Biochemist: How does a small protein grip a helical surface where greasy side chains lie among charged ones, and covering the first risks stripping water from the second? That is the problem posed by this four helix bundle protein from a Gemmatimonadota bacterium.

The target sequence, possibly one domain of the protein, is: MGVQSYRDLTVWNTAVQLTLEVYRITESFPQSERFGLTSQLRRAAVSVASNIAEGHARSTRGEYRHLLSIARGSAIEVEVQLFLAEQIGYVQSSTLVKARGHCTSVSRMITSLKRAL

The starting 92-residue minibinder is: MSRLDEIMDDLDKDSFKYIIKNLKGAIKLAKKNKKLKPIYKALKKVLKYYKEDDDDDDDFKKAKKYLKKSYKIYVKLKKKEGIKINFSSKNQ

Predicted structure:
Amino acid sequence: MGVQSYRDLTVWNTAVQLTLEVYRITESFPQSERFGLTSQLRRAAVSVASNIAEGHARSTRGEYRHLLSIARGSAIEVEVQLFLAEQIGYVQSSTLVKARGHCTSVSRMITSLKRAL
Amino acid sequence: MSRLDEIMDDLDKDSFKYIIKNLKGAIKLAKKNKKLKPIYKALKKVLKYYKEDDDDDDDFKKAKKYLKKSYKIYVKLKKKEGIKINFSSKNQ
Repeated sequence: MGVQSYRDLTVWNTAVQLTLEVYRITESFPQSERFGLTSQLRRAAVSVASNIAEGHARSTRGEYRHLLSIARGSAIEVEVQLFLAEQIGYVQSSTLVKARGHCTSVSRMITSLKRAL
Repeated sequence: MSRLDEIMDDLDKDSFKYIIKNLKGAIKLAKKNKKLKPIYKALKKVLKYYKEDDDDDDDFKKAKKYLKKSYKIYVKLKKKEGIKINFSSKNQ
């Protein structure tokens, strides 16, 4: 039988794909951003997936909803920081298409999931 | 309109709360660097209008306005200065 784990959630798997894209994108950032935008982007992306997984494991709807809100905030942070990197000139808009799609999808799925709780 | 505007329009109060937590380290760093003073001032306004009790939509709109302003100032300073201005969180 399939397990009712967070690994079966489309939203969690999308957050993992977002994280992989962020690591790929930030590989091209200047070394001077190692502890700036690079670190901040990677941390925010990981936070999306980790908070979805933690929320799914919680025993109450309120706790789940709370952690999903953290995950959504982290996805928005990724979007902002990718926008900042583009505006500064570290990355072109065309390079961001997949990551931006994942951010939009994660945010919409989180909103939908929170409303169902 | 800009992608930043779209991002800010989609931001709800619950999600904003967790963005604010991540900004506290940036505020400390911006306070210490005179070149980042305009960003520091904008971020202080975000905290002025953000209230844990979440009372009215006008304050939330103002908080989002100043957050957006801080990001725009950050980009301008990075491009104008031609030097690397980095925030680092100290988690020690």

Structural biologist: All structures and outcomes here are computed predictions, with no experimental confirmation. The binder starts out meeting the target mainly through helices 1, 2 and 4 and nearby loops. Each step is compared with the current lead, initially this design.

Biochemist: What does K78H do in the binder?

Structural biologist: K78, in helix 4, forms a salt bridge with target E33 and rests against target I88. The substitution is predicted to be neutral and is not kept. Histidine retains I88 and hydrogen-bonds to target E33 and Y90, which may compensate for the lost ion pair.

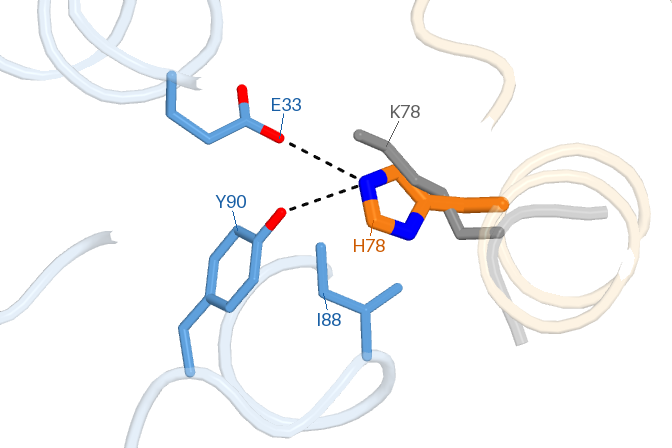
K78H near target E33, I88 and Y90, with the old side chain gray, the new one orange and target residues blue. These views use one predicted model apiece and draw its polar contacts as dashes; a bond that most other predictions lack is treated as absent in the text.

Biochemist: And N22K, in helix 2?

Structural biologist: N22 hydrogen-bonds to target E77. The variant scores level with the current lead, so asparagine stays. Lysine makes a salt bridge to E77, perhaps worth no more than the hydrogen bond once both charges shed water.

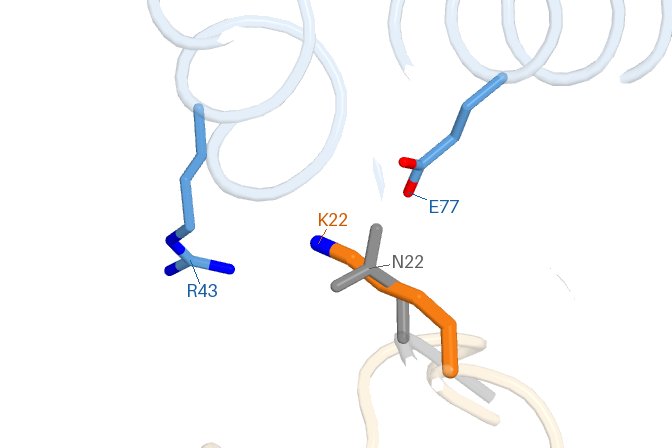
N22K with target R43 and E77.

Biochemist: What about I85L?

Structural biologist: I85 lies in the loop after helix 4, with no consistent target contact. The variant is a better predicted binder and becomes the current lead. Leucine only grazes target Q40, so contacts hardly explain the gain. Its different branching may suit the loop's shape.

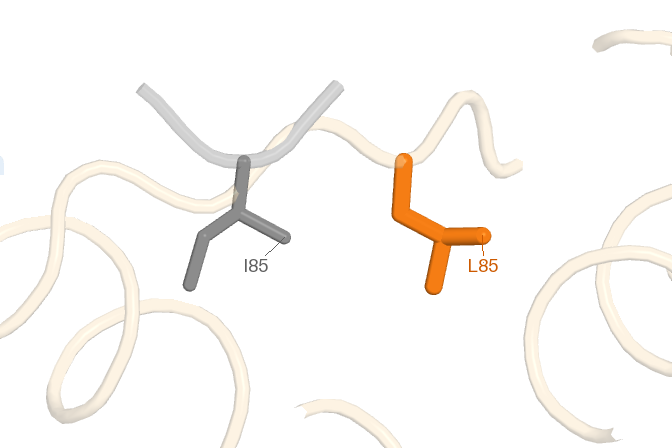
I85L, with the old binder laid onto the new pose and no target residue near enough to draw.

Biochemist: What happens next door with N86D?

Structural biologist: N86 lies against target Q40 and hydrogen-bonds to it. The modelled interaction is essentially unchanged, and we keep asparagine. Aspartate still touches Q40 but trades the hydrogen bond for a salt bridge with target R43, apparently an even exchange.

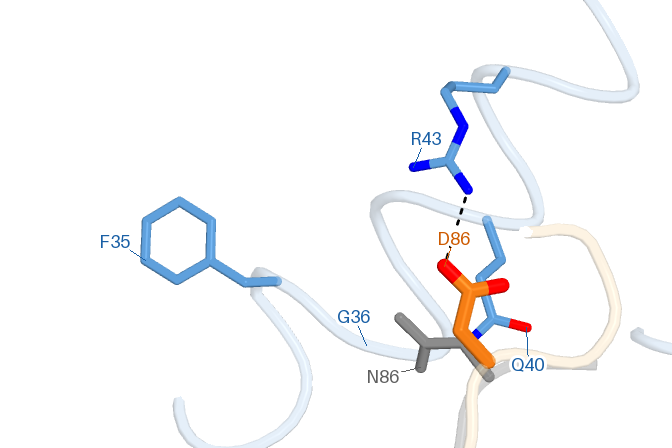
N86D with target F35, G36, Q40 and R43.

Biochemist: How does Y71H/S89W fare?

Structural biologist: Y71, in helix 4, covers target V80 and L84, while loop residue S89 brushes target R43. The pair comes out far behind in the prediction and is dropped. No reliable binding arrangement emerges. Histidine may cover the hydrophobic patch poorly, or tryptophan may crowd the loop, but their effects cannot be separated.

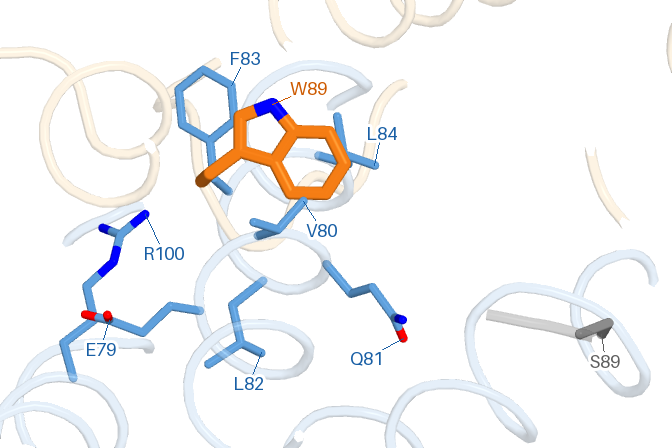
S89W, with the variant laid onto the earlier design's pose, and target residues including V80, F83 and L84.

Biochemist: What about I7V, in helix 1?

Structural biologist: I7 sits against target E79 and V80. The substitution is predicted to be strongly deleterious and is discarded. Valine retains E79 but loses V80, the binder shifts, and its distant N86 and F87 lose contacts with target Q40. That one methyl group may help seat the whole binder.

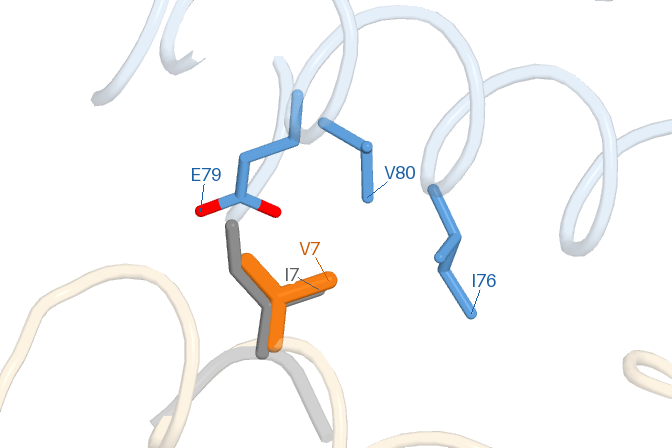
I7V with target I76, E79 and V80.

Biochemist: And I7L/D14V?

Structural biologist: Alongside I7's contacts with target E79 and V80, D14 in helix 2 forms a salt bridge with target K114. This variant scores far below the current lead and is set aside. Leucine reaches both of isoleucine's partners, but V14 merely skims target S69, and the binder moves. Altered branching, the lost salt bridge or both could be responsible.

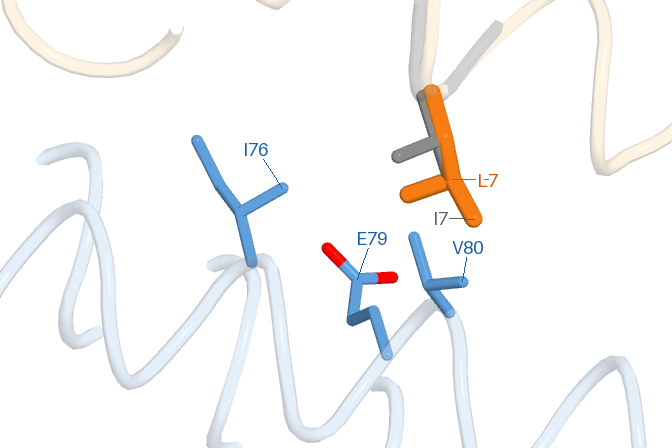
I7L with target I76, E79 and V80.

Biochemist: What does L85E do?

Structural biologist: L85 has just its faint contact with target Q40. The modelled interaction gets much weaker, so leucine stays. The glutamate variant finds no dependable placement on the target. Possibly a charge disrupts hydrophobic packing that organizes the binder's loop.

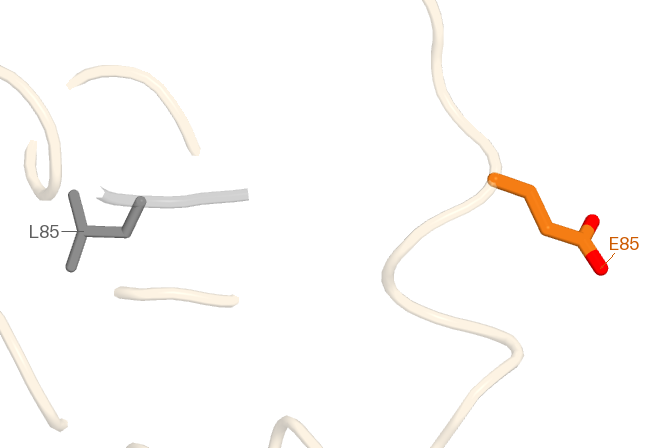
L85E, with the variant laid onto the earlier design's pose and no target residue within drawing range.

Biochemist: How about K79L, in helix 4?

Structural biologist: K79 leans against target I88. The variant comes out ahead in the prediction and is the new current lead. Leucine keeps that contact, and binder F87 now meets target L84. A compact, uncharged side chain probably suits the isoleucine surface better than lysine does.

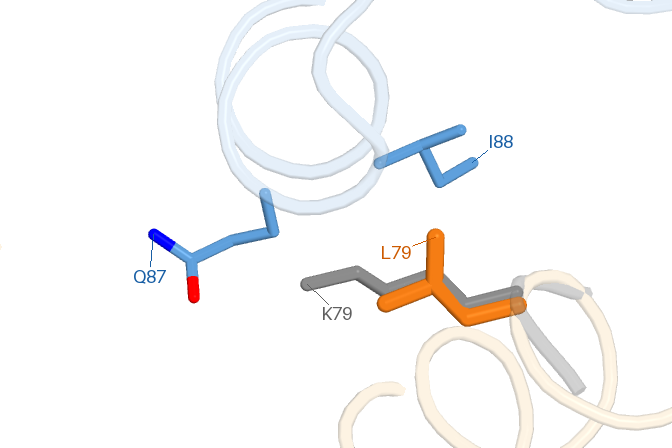
K79L with target Q87 and I88.

Biochemist: What does K78H do with L79 beside it?

Structural biologist: K78 still pairs with target E33 and touches target I88. The prediction shows no real difference, so lysine remains. Histidine contacts I88 and hydrogen-bonds to target Y90. Binder K84 gains contacts with target S32 and E33, while binder N86 and F87 lose hydrogen bonds, and these changes seem to cancel.

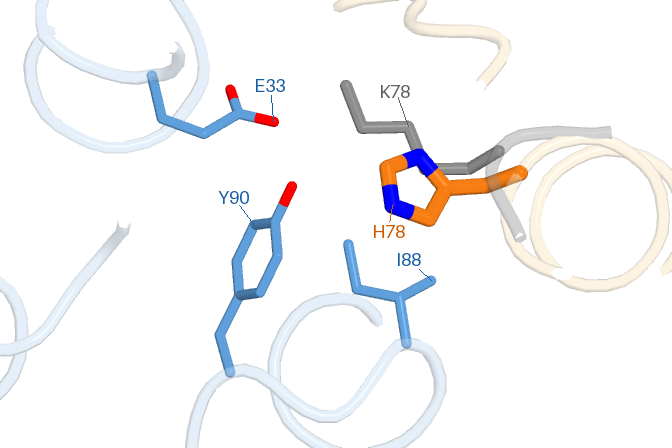
K78H in the L79 background, with target E33, I88 and Y90.

Biochemist: And L79Y?

Structural biologist: L79 rests on target I88. The variant is a far poorer predicted binder and is not adopted. Tyrosine keeps that contact and adds hydrogen bonds to the backbone of target Q87 and I88. However, binder F87 leaves target L84, and binder N86 loses its bond to the target's F35 backbone. Accommodating the ring may cost the loop more than the new bonds repay.

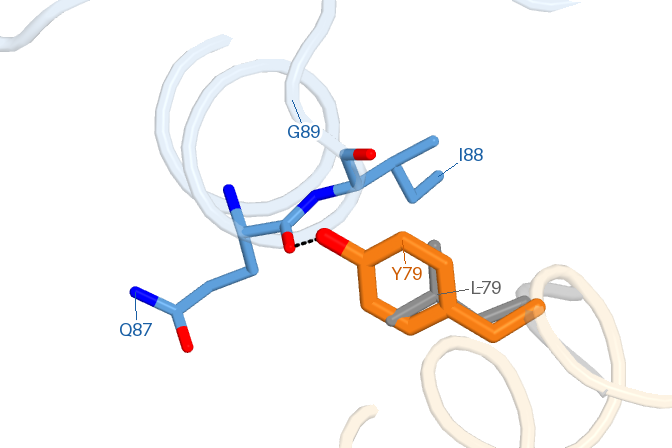
L79Y with target Q87, I88 and G89.

Biochemist: What about L4E, in helix 1?

Structural biologist: L4 lies against target F83. Glutamate scores far below leucine, which is retained. The complex has no trustworthy predicted arrangement, plausibly because a carboxylate is a poor cover for an aromatic ring.

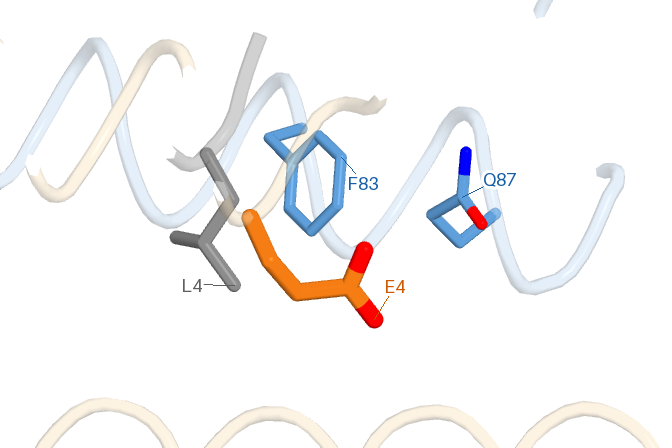
L4E, with the variant laid onto the earlier design's pose, and target F83 and Q87.

Biochemist: How does L11V/E81Y turn out?

Structural biologist: L11, in the loop after helix 1, touches target I76, and E81 in helix 4 has no lasting target contact. The pair is predicted to be beneficial, and both substitutions enter the current lead. Valine retains I76, tyrosine finds no steady partner, and binder I19 loses contact with target E77. These contacts do not explain the gain, and neither substitution can be credited alone.

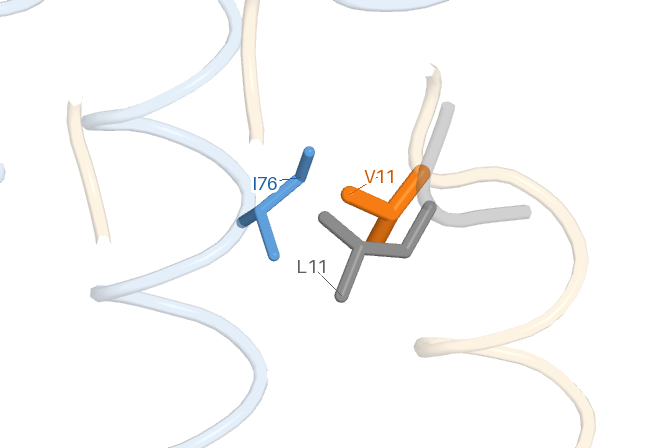
L11V with target I76.

Biochemist: What does Y71F do?

Structural biologist: Y71 still covers target V80 and L84. The modelled interaction gets weaker, so tyrosine stays. Phenylalanine keeps both contacts, but binder N22, N86 and F87 lose hydrogen bonds to the target, despite new contacts from binder K84 and S88. The hydroxyl may help position the surrounding interface indirectly.

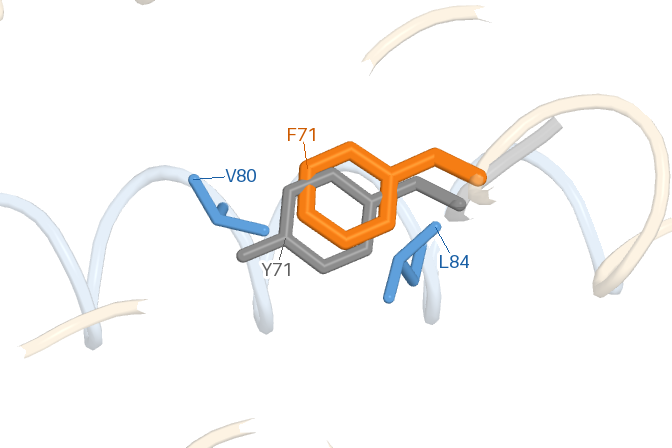
Y71F with target V80 and L84.

Biochemist: And L85N?

Structural biologist: L85 is only just within reach of target Q40. The variant falls far behind in the prediction and is dropped. Asparagine makes no stable target contact, and the binder shifts, losing its D12 salt bridge to target R72 and hydrogen bonds from its N22 and N86. Since asparagine is uncharged, the common problem with glutamate is probably lost hydrophobicity.

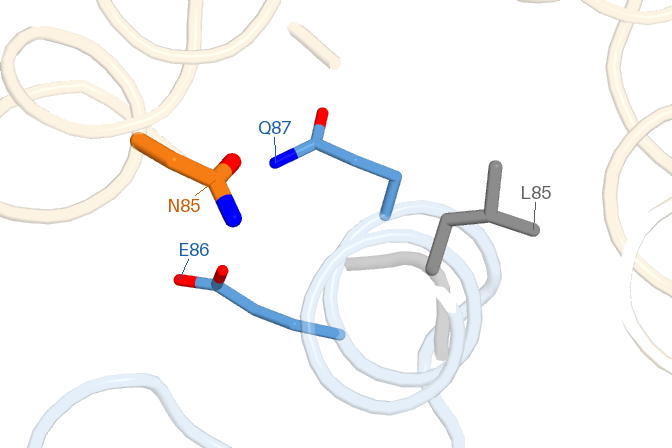
L85N, with the old binder laid onto the new pose, and target E86 and Q87.

Biochemist: What about L4F/D14F?

Structural biologist: L4 contacts target F83, while D14 by now only brushes target S69 and K114. The pair is predicted to be severely deleterious and is not carried forward. No convincing docking geometry appears. Either ring might be too bulky, and we cannot tell which substitution is at fault.

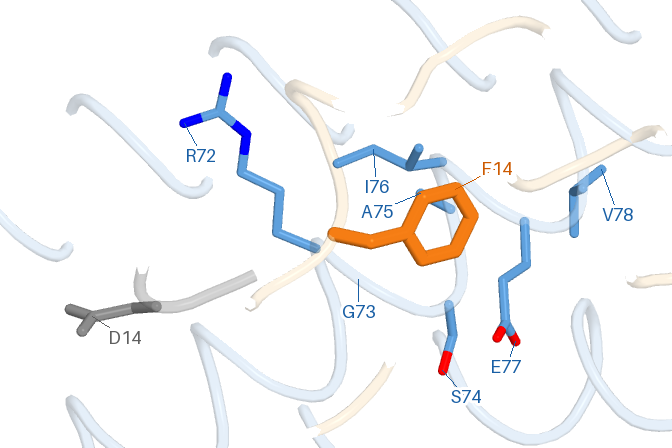
D14F, with the variant laid onto the earlier design's pose, and target residues including R72, G73 and I76.

Biochemist: How does Y18H fare, in helix 2?

Structural biologist: Y18 lies across target I70, G73 and S74, hydrogen-bonding to the serine. The variant scores about the same, and the current lead stands. Histidine preserves the I70 and G73 contacts and the hydrogen bond, suggesting that a smaller polar ring can do this job.

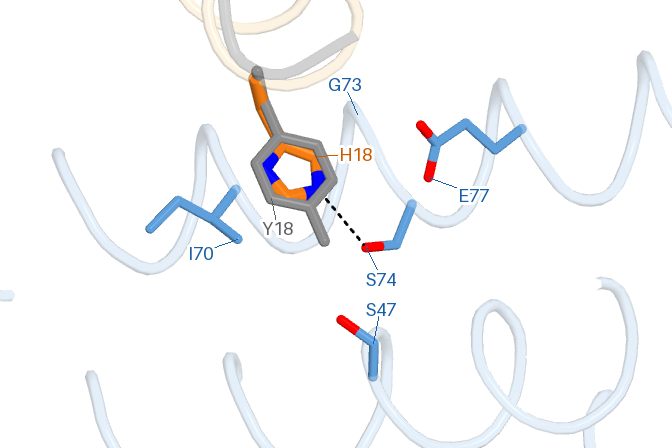
Y18H with target S47, I70, G73, S74 and E77.

Biochemist: Which design is best overall?

Structural biologist: The one carrying L11V/K79L/E81Y/I85L. It is a far better predicted binder than the start, and its interface is modelled with confidence.

Its sequence is: MSRLDEIMDDVDKDSFKYIIKNLKGAIKLAKKNKKLKPIYKALKKVLKYYKEDDDDDDDFKKAKKYLKKSYKIYVKLKLKYGIKLNFSSKNQ

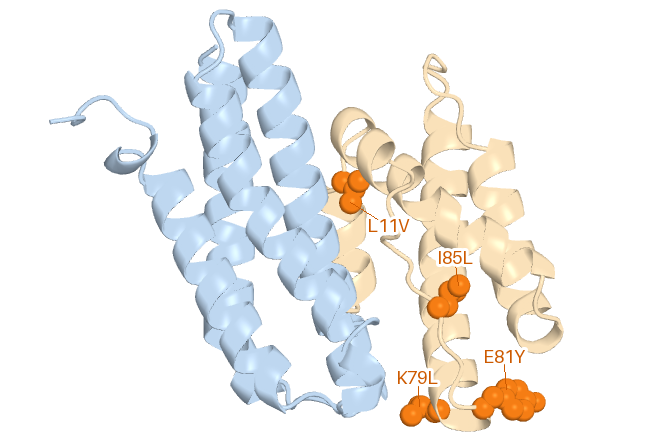
The whole final complex, with the target pale blue, the binder pale orange and side chains that differ from the start as orange spheres.

Biochemist: So what does this target want from a binder?

Structural biologist: The predictions favor closely fitted nonpolar side chains over its hydrophobic surface. From the binder, that means L4 against target F83, I7 reaching target V80, Y71 with its hydroxyl intact over target V80 and L84, and L79 against target I88. Binder V11 and I19 cover target I76, and Y74 adds to the cover of target L84 and I88. Leucine is also favored at binder position 85, although it hardly meets the target.

Several polar contacts allow more freedom. The binder can offer tyrosine or histidine at 18 for target S74, asparagine or lysine at 22 for target E77, lysine or histidine at 78 near target E33, and asparagine or aspartate at 86 beside target Q40. Adding a salt bridge at 22 or 86 brings no predicted gain. Binder D12 pairs with target R72, though no step tests it directly.

The predictions argue against a negative charge at binder position 4, shortening I7, a bulky ring at 79 and polar residues at 85. Replacing D14 with a hydrophobic residue remains suspect, since it appears only in paired substitutions. Above all, they favor preserving the fit of the whole binder, including its loop beside target Q40, over adding a local bond that disturbs it.